# A nanobody on the phasin domain-containing protein from Paracoccaceae

The target is a phasin domain-containing protein from Paracoccaceae, possibly one domain of a longer chain, and the binder is a nanobody. Residues are numbered sequentially along each chain as shown.

Target sequence: MSSFYSKEMIEETSREAAEALTRTADWMAKQTMQNMLRVNPDAAAAHGGQEQLLGKLRSSYQNSLTLAG

Starting nanobody sequence: QVQLVESGGGLVQPGRSLRLSCAASGYTISTDVVAWYRQAPGKQRELVASIFNDGSTLYADSVKGRFTISRDNGKNTVYLQMNSLKPEDTAVYYCNVPIHGYWGQGTQVTVSS

Predicted structure:
Amino acid sequence: MSSFYSKEMIEETSREAAEALTRTADWMAKQTMQNMLRVNPDAAAAHGGQEQLLGKLRSSYQNSLTLAG
Amino acid sequence: QVQLVESGGGLVQPGRSLRLSCAASGYTISTDVVAWYRQAPGKQRELVASIFNDGSTLYADSVKGRFTISRDNGKNTVYLQMNSLKPEDTAVYYCNVPIHGYWGQGTQVTVSS
Repeated sequence: MSSFYSKEMIEETSREAAEALTRTADWMAKQTMQNMLRVNPDAAAAHGGQEQLLGKLRSSYQNSLTLAG
Repeated sequence: QVQLVESGGGLVQPGRSLRLSCAASGYTISTDVVAWYRQAPGKQRELVASIFNDGSTLYADSVKGRFTISRDNGKNTVYLQMNSLKPEDTAVYYCNVPIHGYWGQGTQVTVSS
């Protein structure tokens, strides 16, 4: 860690961390949904459609990663 | 070594209740999506209910209002409370951790007069 931090540097580091968590949550959500659909292609319909299910999974994993971190 | 063990199935009359359990070992299921599926003879395995990392839940239309998925993080266990059972609910019920593809052995539920 540098001894000197600007407001811009702190904000950029925070943005980069948030983007990494978002990418990880997105990957977990897509993997989870793909596995559910492999079992039964109609699984997303049971849960309101693919877009709704994927959105739910993304936010759920993002919350879990934030709380673990 | 990951193991999911379902229990609580049985033969019951229509209108009765059962509570299924899915106990995990070798894996902490409290921080992941867990789903219950069921499979009747000659049919595809179908999604029944899911519990998400934040504790929220989603259900298939055929079971909404009758089934409740929940978890007890202290016991590393997920439950499916099944009320107002109908003959159409007869199936083998499986718990599943979708991200890793972990499955239990299944527990038979038979609803018959």

Every structure described here is a computed model, and every statement about better or worse binding is a computational prediction, not a measurement.

## The CDR3 tip at N35

The first design makes a single swap in CDR3, P98→N. In the starting nanobody, P98 packs against the target's T32 and M36, and its backbone hydrogen-bonds to N35. The swap is strongly disfavored by the calculation, and the parent stays as it was. The model no longer settles on a reliable placement for N98, so there are no new contacts to read. A likely reason is that asparagine's polar side chain is a poor substitute for proline's nonpolar surface beside M36.

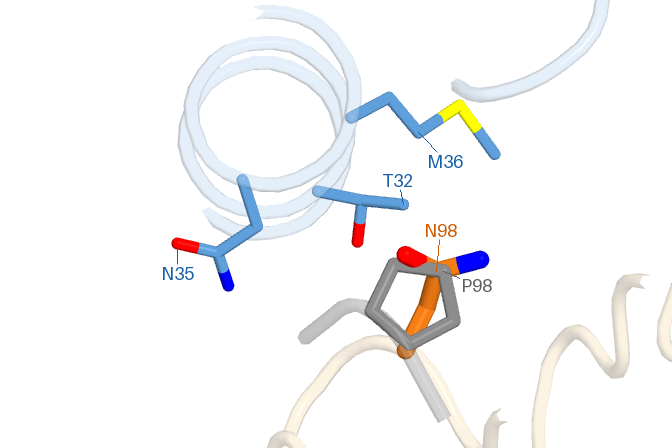
Close-up of P98→N, with the old side chain in gray, the new one in orange and target residues T32, N35 and M36 in blue. In every panel, a dashed line is a polar contact in that particular model; the text goes by what most predictions agree on, which may be fewer bonds.

## CDR2 and CDR1 along the L57–S64 stretch

The next design pairs two CDR2 swaps, F52→V/N53→I. In the parent, F52 lies across the target's L53, K56, L57 and S60, while N53 packs on S60, Y61 and S64 and hydrogen-bonds to S64. The pair ranks far worse than the parent and is dropped. Neither new residue has a dependable position in the model. Isoleucine cannot replace the side-chain hydrogen bonding of asparagine, and valine is much smaller than phenylalanine; either loss may contribute, but the pair does not separate them.

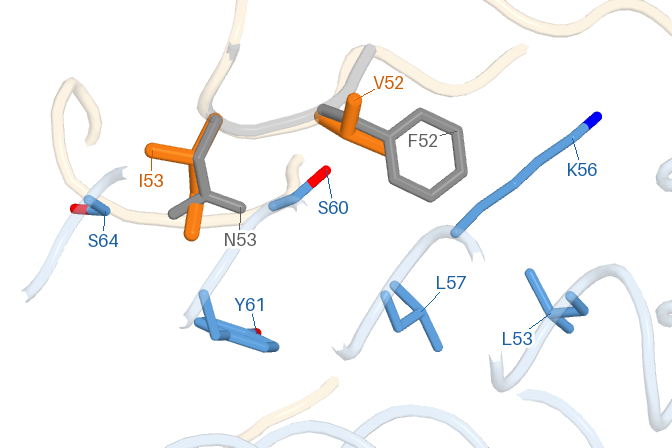
Close-up of F52→V/N53→I, with target residues L53, K56, L57, S60, Y61 and S64.

A triple swap follows, T31→Y/V33→E/Y59→L. In CDR1 of the parent, T31 only grazes the target's S64 and V33 packs on L57 and Y61; in CDR2, Y59 makes slight contact with A46 and H47. This design is predicted to bind much more weakly, and the parent is kept. No trustworthy arrangement emerges for any of the three. The negative charge of E33 probably sits badly near nonpolar L57, although the other two swaps could share the blame.

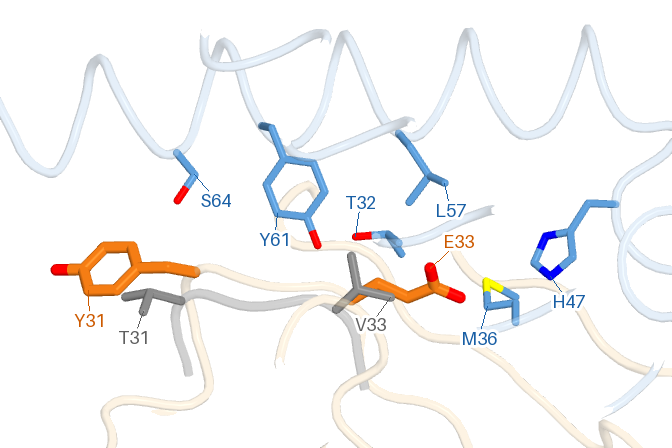
Close-up of T31→Y/V33→E/Y59→L, with target residues T32, M36, H47, L57, Y61 and S64.

## Position 50, position 56 and the I99 contact

The following design combines S50→V in CDR2 with I99→S in CDR3. S50 packs on the target's H47 and hydrogen-bonds to it. I99 packs on M28, Q31 and Y61, and its backbone hydrogen-bonds to N35. The combination falls far behind in the prediction, so neither swap is carried forward. The modelled interface becomes too uncertain to assign contacts. Serine at 99 offers little nonpolar surface to M28, while valine at 50 cannot hydrogen-bond through its side chain to H47; these are plausible losses, not separate verdicts.

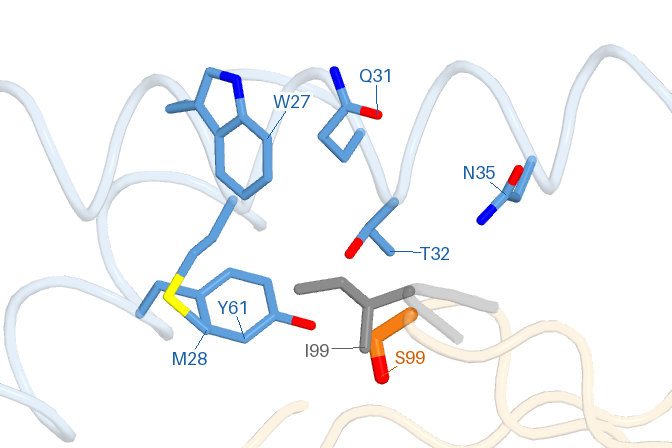
Close-up of I99→S, with target residues W27, M28, Q31, T32, N35 and Y61.

Position 50 is then changed alone, S50→Q, again starting from the S50 that touches H47. The calculation places this design level with the parent, which is retained. The nanobody adopts a different pose, in which Q50 hydrogen-bonds to the target's T32 and Y61. The longer polar side chain apparently finds other polar partners, but because the whole pose changes, the result says little about what suits the original spot beside H47.

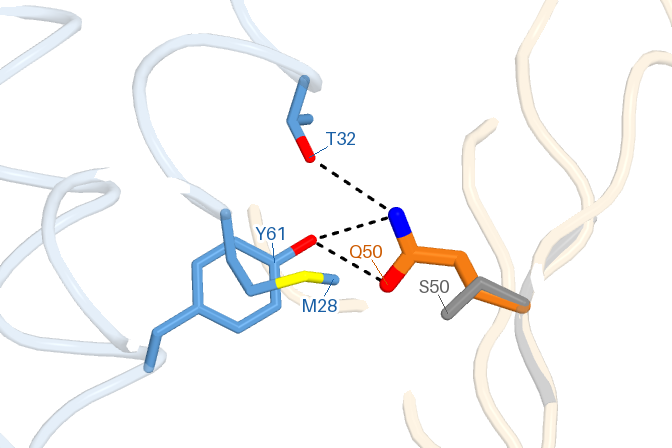
Close-up of S50→Q, with the old binder laid onto the new pose and target residues M28, T32 and Y61.

The next design places tryptophan at two positions, S56→W/I99→W. In the parent, S56 hydrogen-bonds to the target's K56, and I99 makes the contacts with M28, Q31, Y61 and N35 described above. The double swap comes out behind in the prediction and is not kept. W56 now packs on K56 in place of the hydrogen bond. W99 reaches W27 along with M28 and Q31, and keeps its backbone bond to N35, but gives up Y61. Elsewhere, D32 gains packing on Y61 and the N53 side chain gains a hydrogen bond to the backbone of S60, while S50 loses its packing on H47 and N53 its packing on Y61. With gains and losses this mixed, the contacts do not explain the ranking.

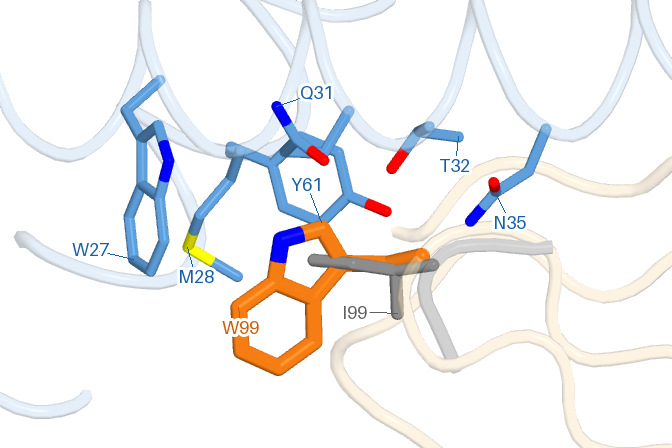
Close-up of I99→W, with target residues W27, M28, Q31, T32, N35 and Y61.

Another CDR2 pair is S56→G/L58→N. S56 hydrogen-bonds to the target's K56, and L58 packs on H47. The pair is predicted to impair binding, and both positions revert to the parent. The model gives no dependable position for either residue. Glycine has no side chain with which to hold K56, which may matter, but the effect of N58 cannot be judged from this design.

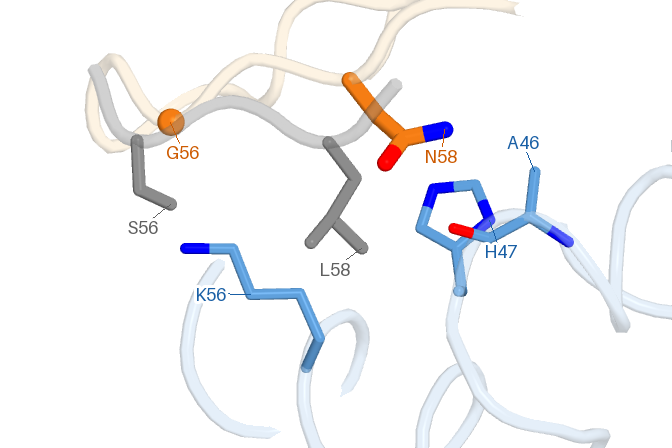
Close-up of S56→G/L58→N, with target residues A46, H47 and K56.

## Positions 33 and 53

The next design brings in two phenylalanines, V33→F in CDR1 and N53→F in CDR2. V33 packs on the target's L57 and Y61; N53 packs on S60, Y61 and S64 and hydrogen-bonds to S64. This pair is predicted to improve binding, and both swaps enter the parent. F33 now packs on T32, M36 and L57. F53 packs on N63, S64 and L67, and its backbone hydrogen-bonds to S60, while S50 loses its packing on H47. The nonpolar ring of F53 probably suits L67, a residue N53 does not touch, though the credit belongs to the pair.

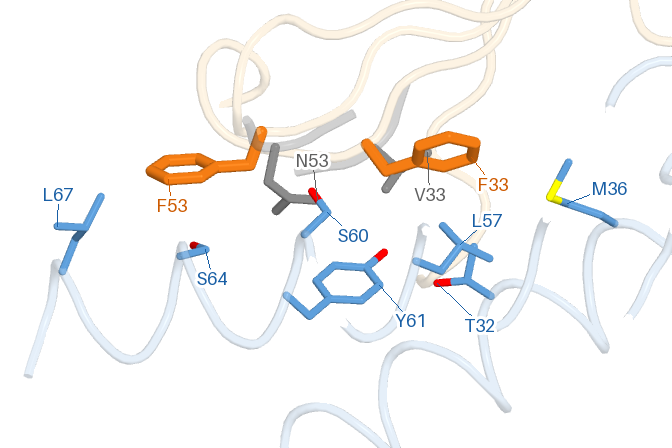
Close-up of V33→F/N53→F, with target residues T32, M36, L57, S60, Y61, S64 and L67.

## The CDR2 strand facing H47 and K56

From this new parent comes F52→L/L58→T/G101→N. F52 still covers the target's L53, K56, L57 and S60, L58 packs on H47 and K56, and G101 in CDR3 makes only marginal contact with N35. The triple swap ranks worse, and the parent is unchanged. L52 holds on to K56 and S60 but loses L53 and L57. T58 hydrogen-bonds to H47 and packs on it but leaves K56, N101 stays at the margin near N35, and L47 loses its packing on A43. Leucine, lacking the broad aromatic ring, may simply cover less here, although three changes are mixed together.

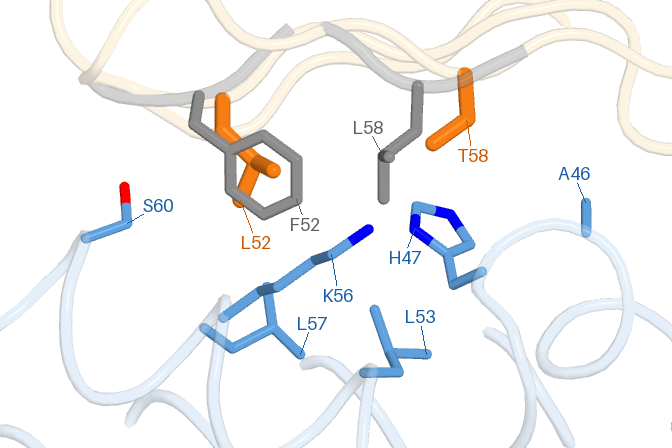
Close-up of F52→L/L58→T, with target residues A46, H47, L53, K56, L57 and S60.

L58→N now returns on its own, replacing a leucine that packs on the target's H47 and K56. The design comes out ahead in the prediction, and N58 joins the parent. Its side chain hydrogen-bonds to K56 and to the backbone of A46 while still packing on H47. F52 also gains contact with H47, and L47 loses it. A polar side chain is likely a better partner than leucine for charged K56.

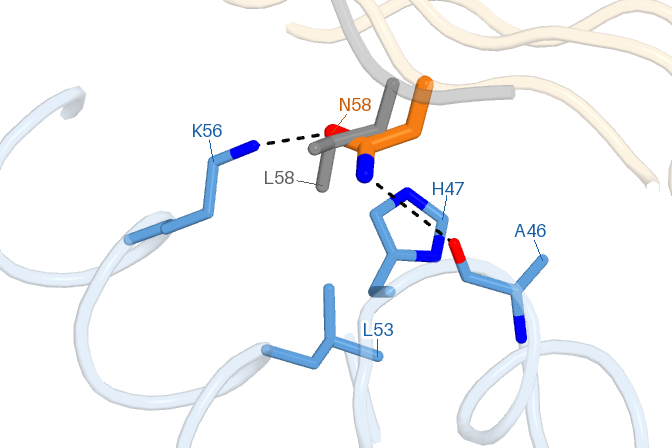
Close-up of L58→N, with target residues A46, H47, L53 and K56.

The neighboring position is tested with T57→I. T57 has no lasting contact with the target. The swap is nonetheless predicted to bind more weakly, and T57 remains. I57 makes no lasting contact either, so the interface offers no explanation.

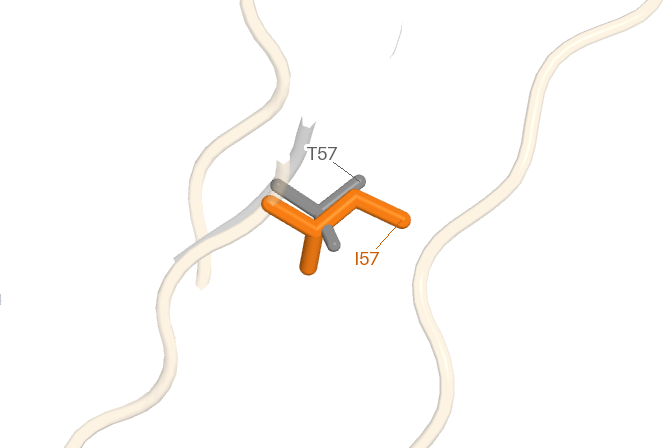
Close-up of T57→I, where no target residue lies close enough to be drawn.

## Position 52 alone

F52→K changes only the residue that, in the current parent, packs on the target's H47, K56, L57 and S60. The calculation heavily disfavors it, and F52 stays. No confident placement is found for K52. Besides losing the aromatic ring, the swap brings a positive charge toward the target's own K56, and repulsion is a reasonable guess.

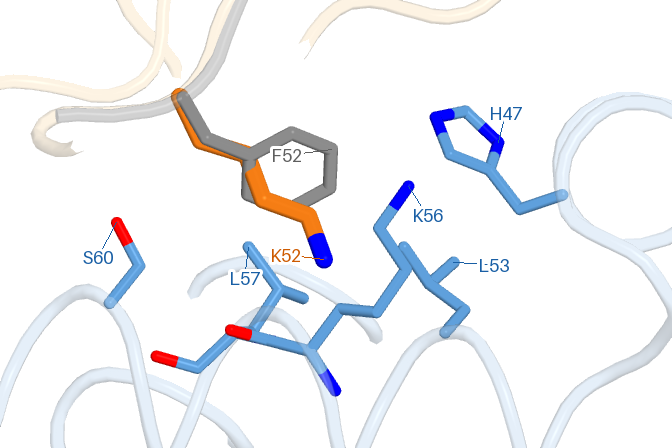
Close-up of F52→K, with the variant laid onto the earlier design's pose and target residues H47, L53, K56, L57 and S60.

## All three CDRs together

The next design changes one residue in each loop, F33→V/S56→E/I99→M. F33 packs on the target's T32, M36 and L57, S56 has only slight contact with K56, and I99 packs on M28, Q31 and Y61 with its backbone bonded to N35. The trio is predicted to bind more tightly, and all three swaps are carried forward. V33 now packs on Y61. E56 packs on K56 and forms a salt bridge with it. M99 packs on W27, M28 and Q31 and keeps the backbone bond to N35. The T31 backbone gains a hydrogen bond to S64, D32 packs on Y61 and P98 on T32, while N58 loses its bond to the A46 backbone. The opposite charges of E56 and K56 offer the plainest explanation, but the trio is not separated.

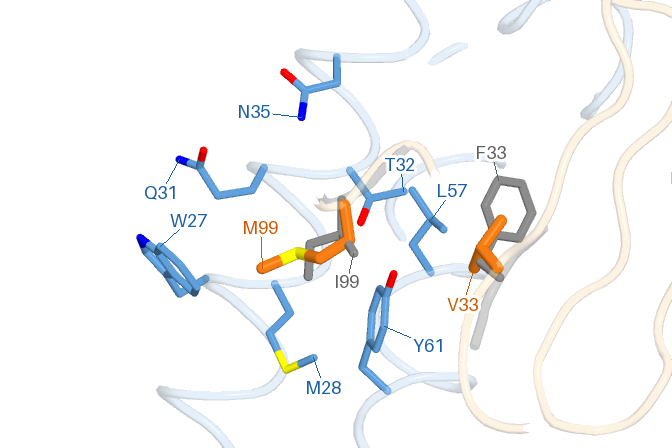
Close-up of F33→V/I99→M, with target residues W27, M28, Q31, T32, N35, L57 and Y61.

## Position 50 again

S50→R replaces a serine that hydrogen-bonds to the target's H47. The design ranks far worse than the parent, and S50 is retained. The model cannot place R50 with confidence. A long, charged side chain probably fits poorly where a small serine sits.

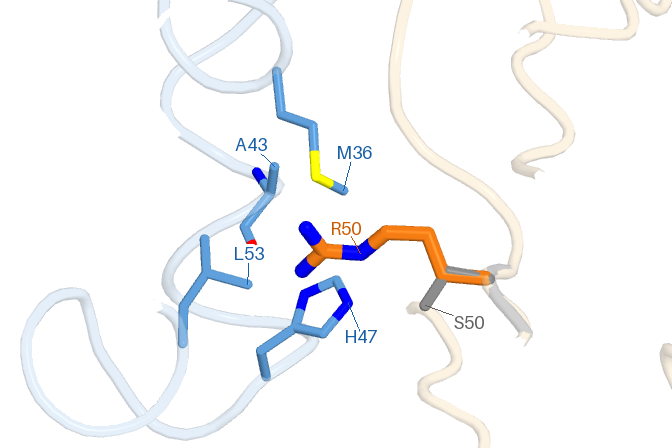
Close-up of S50→R, with the variant laid onto the earlier design's pose and target residues M36, A43, H47 and L53.

## The CDR2 face and the M99 contact

F52→W/N58→F alters two neighbors on the same face: F52, on the target's H47, K56, L57 and S60, and N58, which packs on H47 and hydrogen-bonds to K56. The pair is predicted to impair binding severely, and the parent holds. W52 packs on L53, K56 and L57 but leaves H47 and S60, and F58 keeps only H47. V33 loses Y61, F53 its backbone bond to S60, and E56 its packing on K56. Part of the cost may be that phenylalanine's side chain cannot hydrogen-bond to K56 as asparagine does.

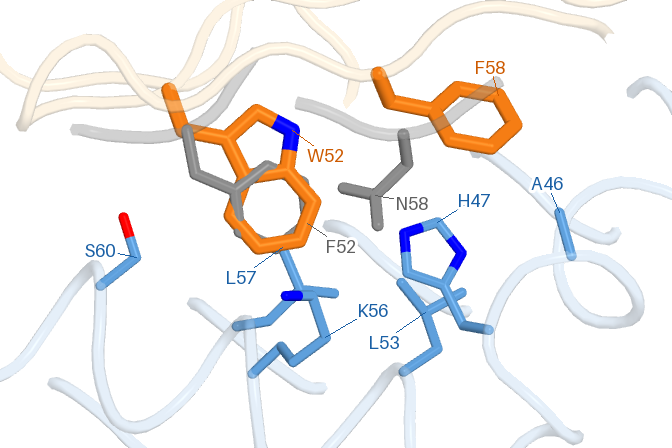
Close-up of F52→W/N58→F, with target residues A46, H47, L53, K56, L57 and S60.

The last design is F53→S/E56→G/M99→F. F53 packs on the target's N63, S64 and L67 with its backbone bonded to S60, E56 forms the salt bridge with K56, and M99 packs on W27, M28 and Q31 with its backbone bonded to N35. The calculation places this design far behind, and none of the swaps is kept. All three new residues lack a reliable pose. Glycine leaves K56 without its opposite charge, a likely contributor, but the shares cannot be divided.

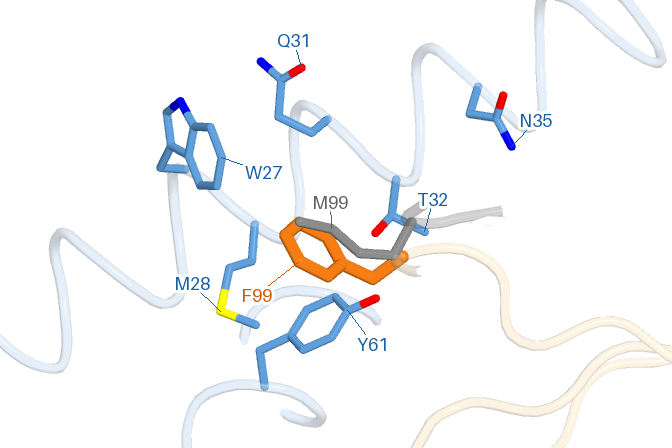
Close-up of M99→F, with target residues W27, M28, Q31, T32, N35 and Y61.

## The final interface

The best design overall is therefore the parent that entered that last comparison. It differs from the starting nanobody by N53→F, S56→E, L58→N and I99→M, with V33 restored, and it is predicted to bind far more tightly than the start.

Final nanobody sequence: QVQLVESGGGLVQPGRSLRLSCAASGYTISTDVVAWYRQAPGKQRELVASIFFDGETNYADSVKGRFTISRDNGKNTVYLQMNSLKPEDTAVYYCNVPMHGYWGQGTQVTVSS

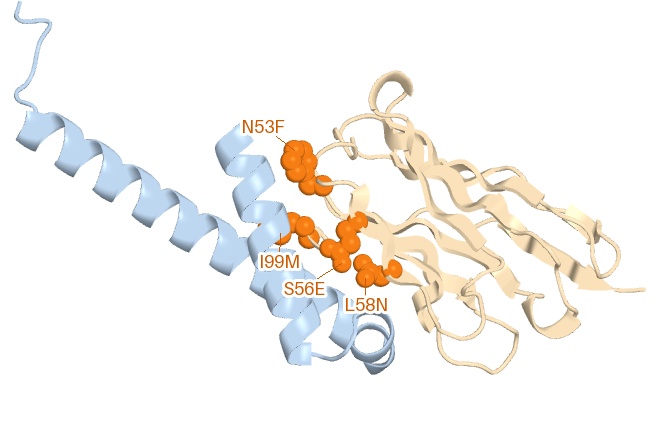
The whole final complex, with the target in pale blue, the binder in pale orange and the side chains that differ from the start as orange spheres.

## What this target wants from a binder

The predictions favor a CDR2 that matches a mixed surface. Position 52 calls for phenylalanine over H47, K56, L57 and S60: lysine fails clearly on its own, and designs with valine, leucine or tryptophan there also rank worse, though always alongside other swaps. Position 53 seems to suit phenylalanine near L67, with the evidence coming only from combinations. Around the target's K56, asparagine at 58 has support from a swap made alone, and glutamate at 56 is a sensible charge partner whose own share is unproven. Position 50 is best left a small serine near H47; arginine is strongly disfavored, and glutamine merely breaks even in another pose.

In CDR3, P98 is worth keeping beside T32 and M36. Position 99 appears to favor a flexible nonpolar side chain such as methionine against W27 and M28, while designs with serine, tryptophan or phenylalanine there fall behind, each in company. Position 33 stays open between valine and phenylalanine, since both occur in designs that advance; glutamate appears only in one that falls far behind. T57 is better left alone, for reasons the contacts do not show. The framework contacts of Y37, R45 and W103 with V39 persist from start to finish, but no swap tests them.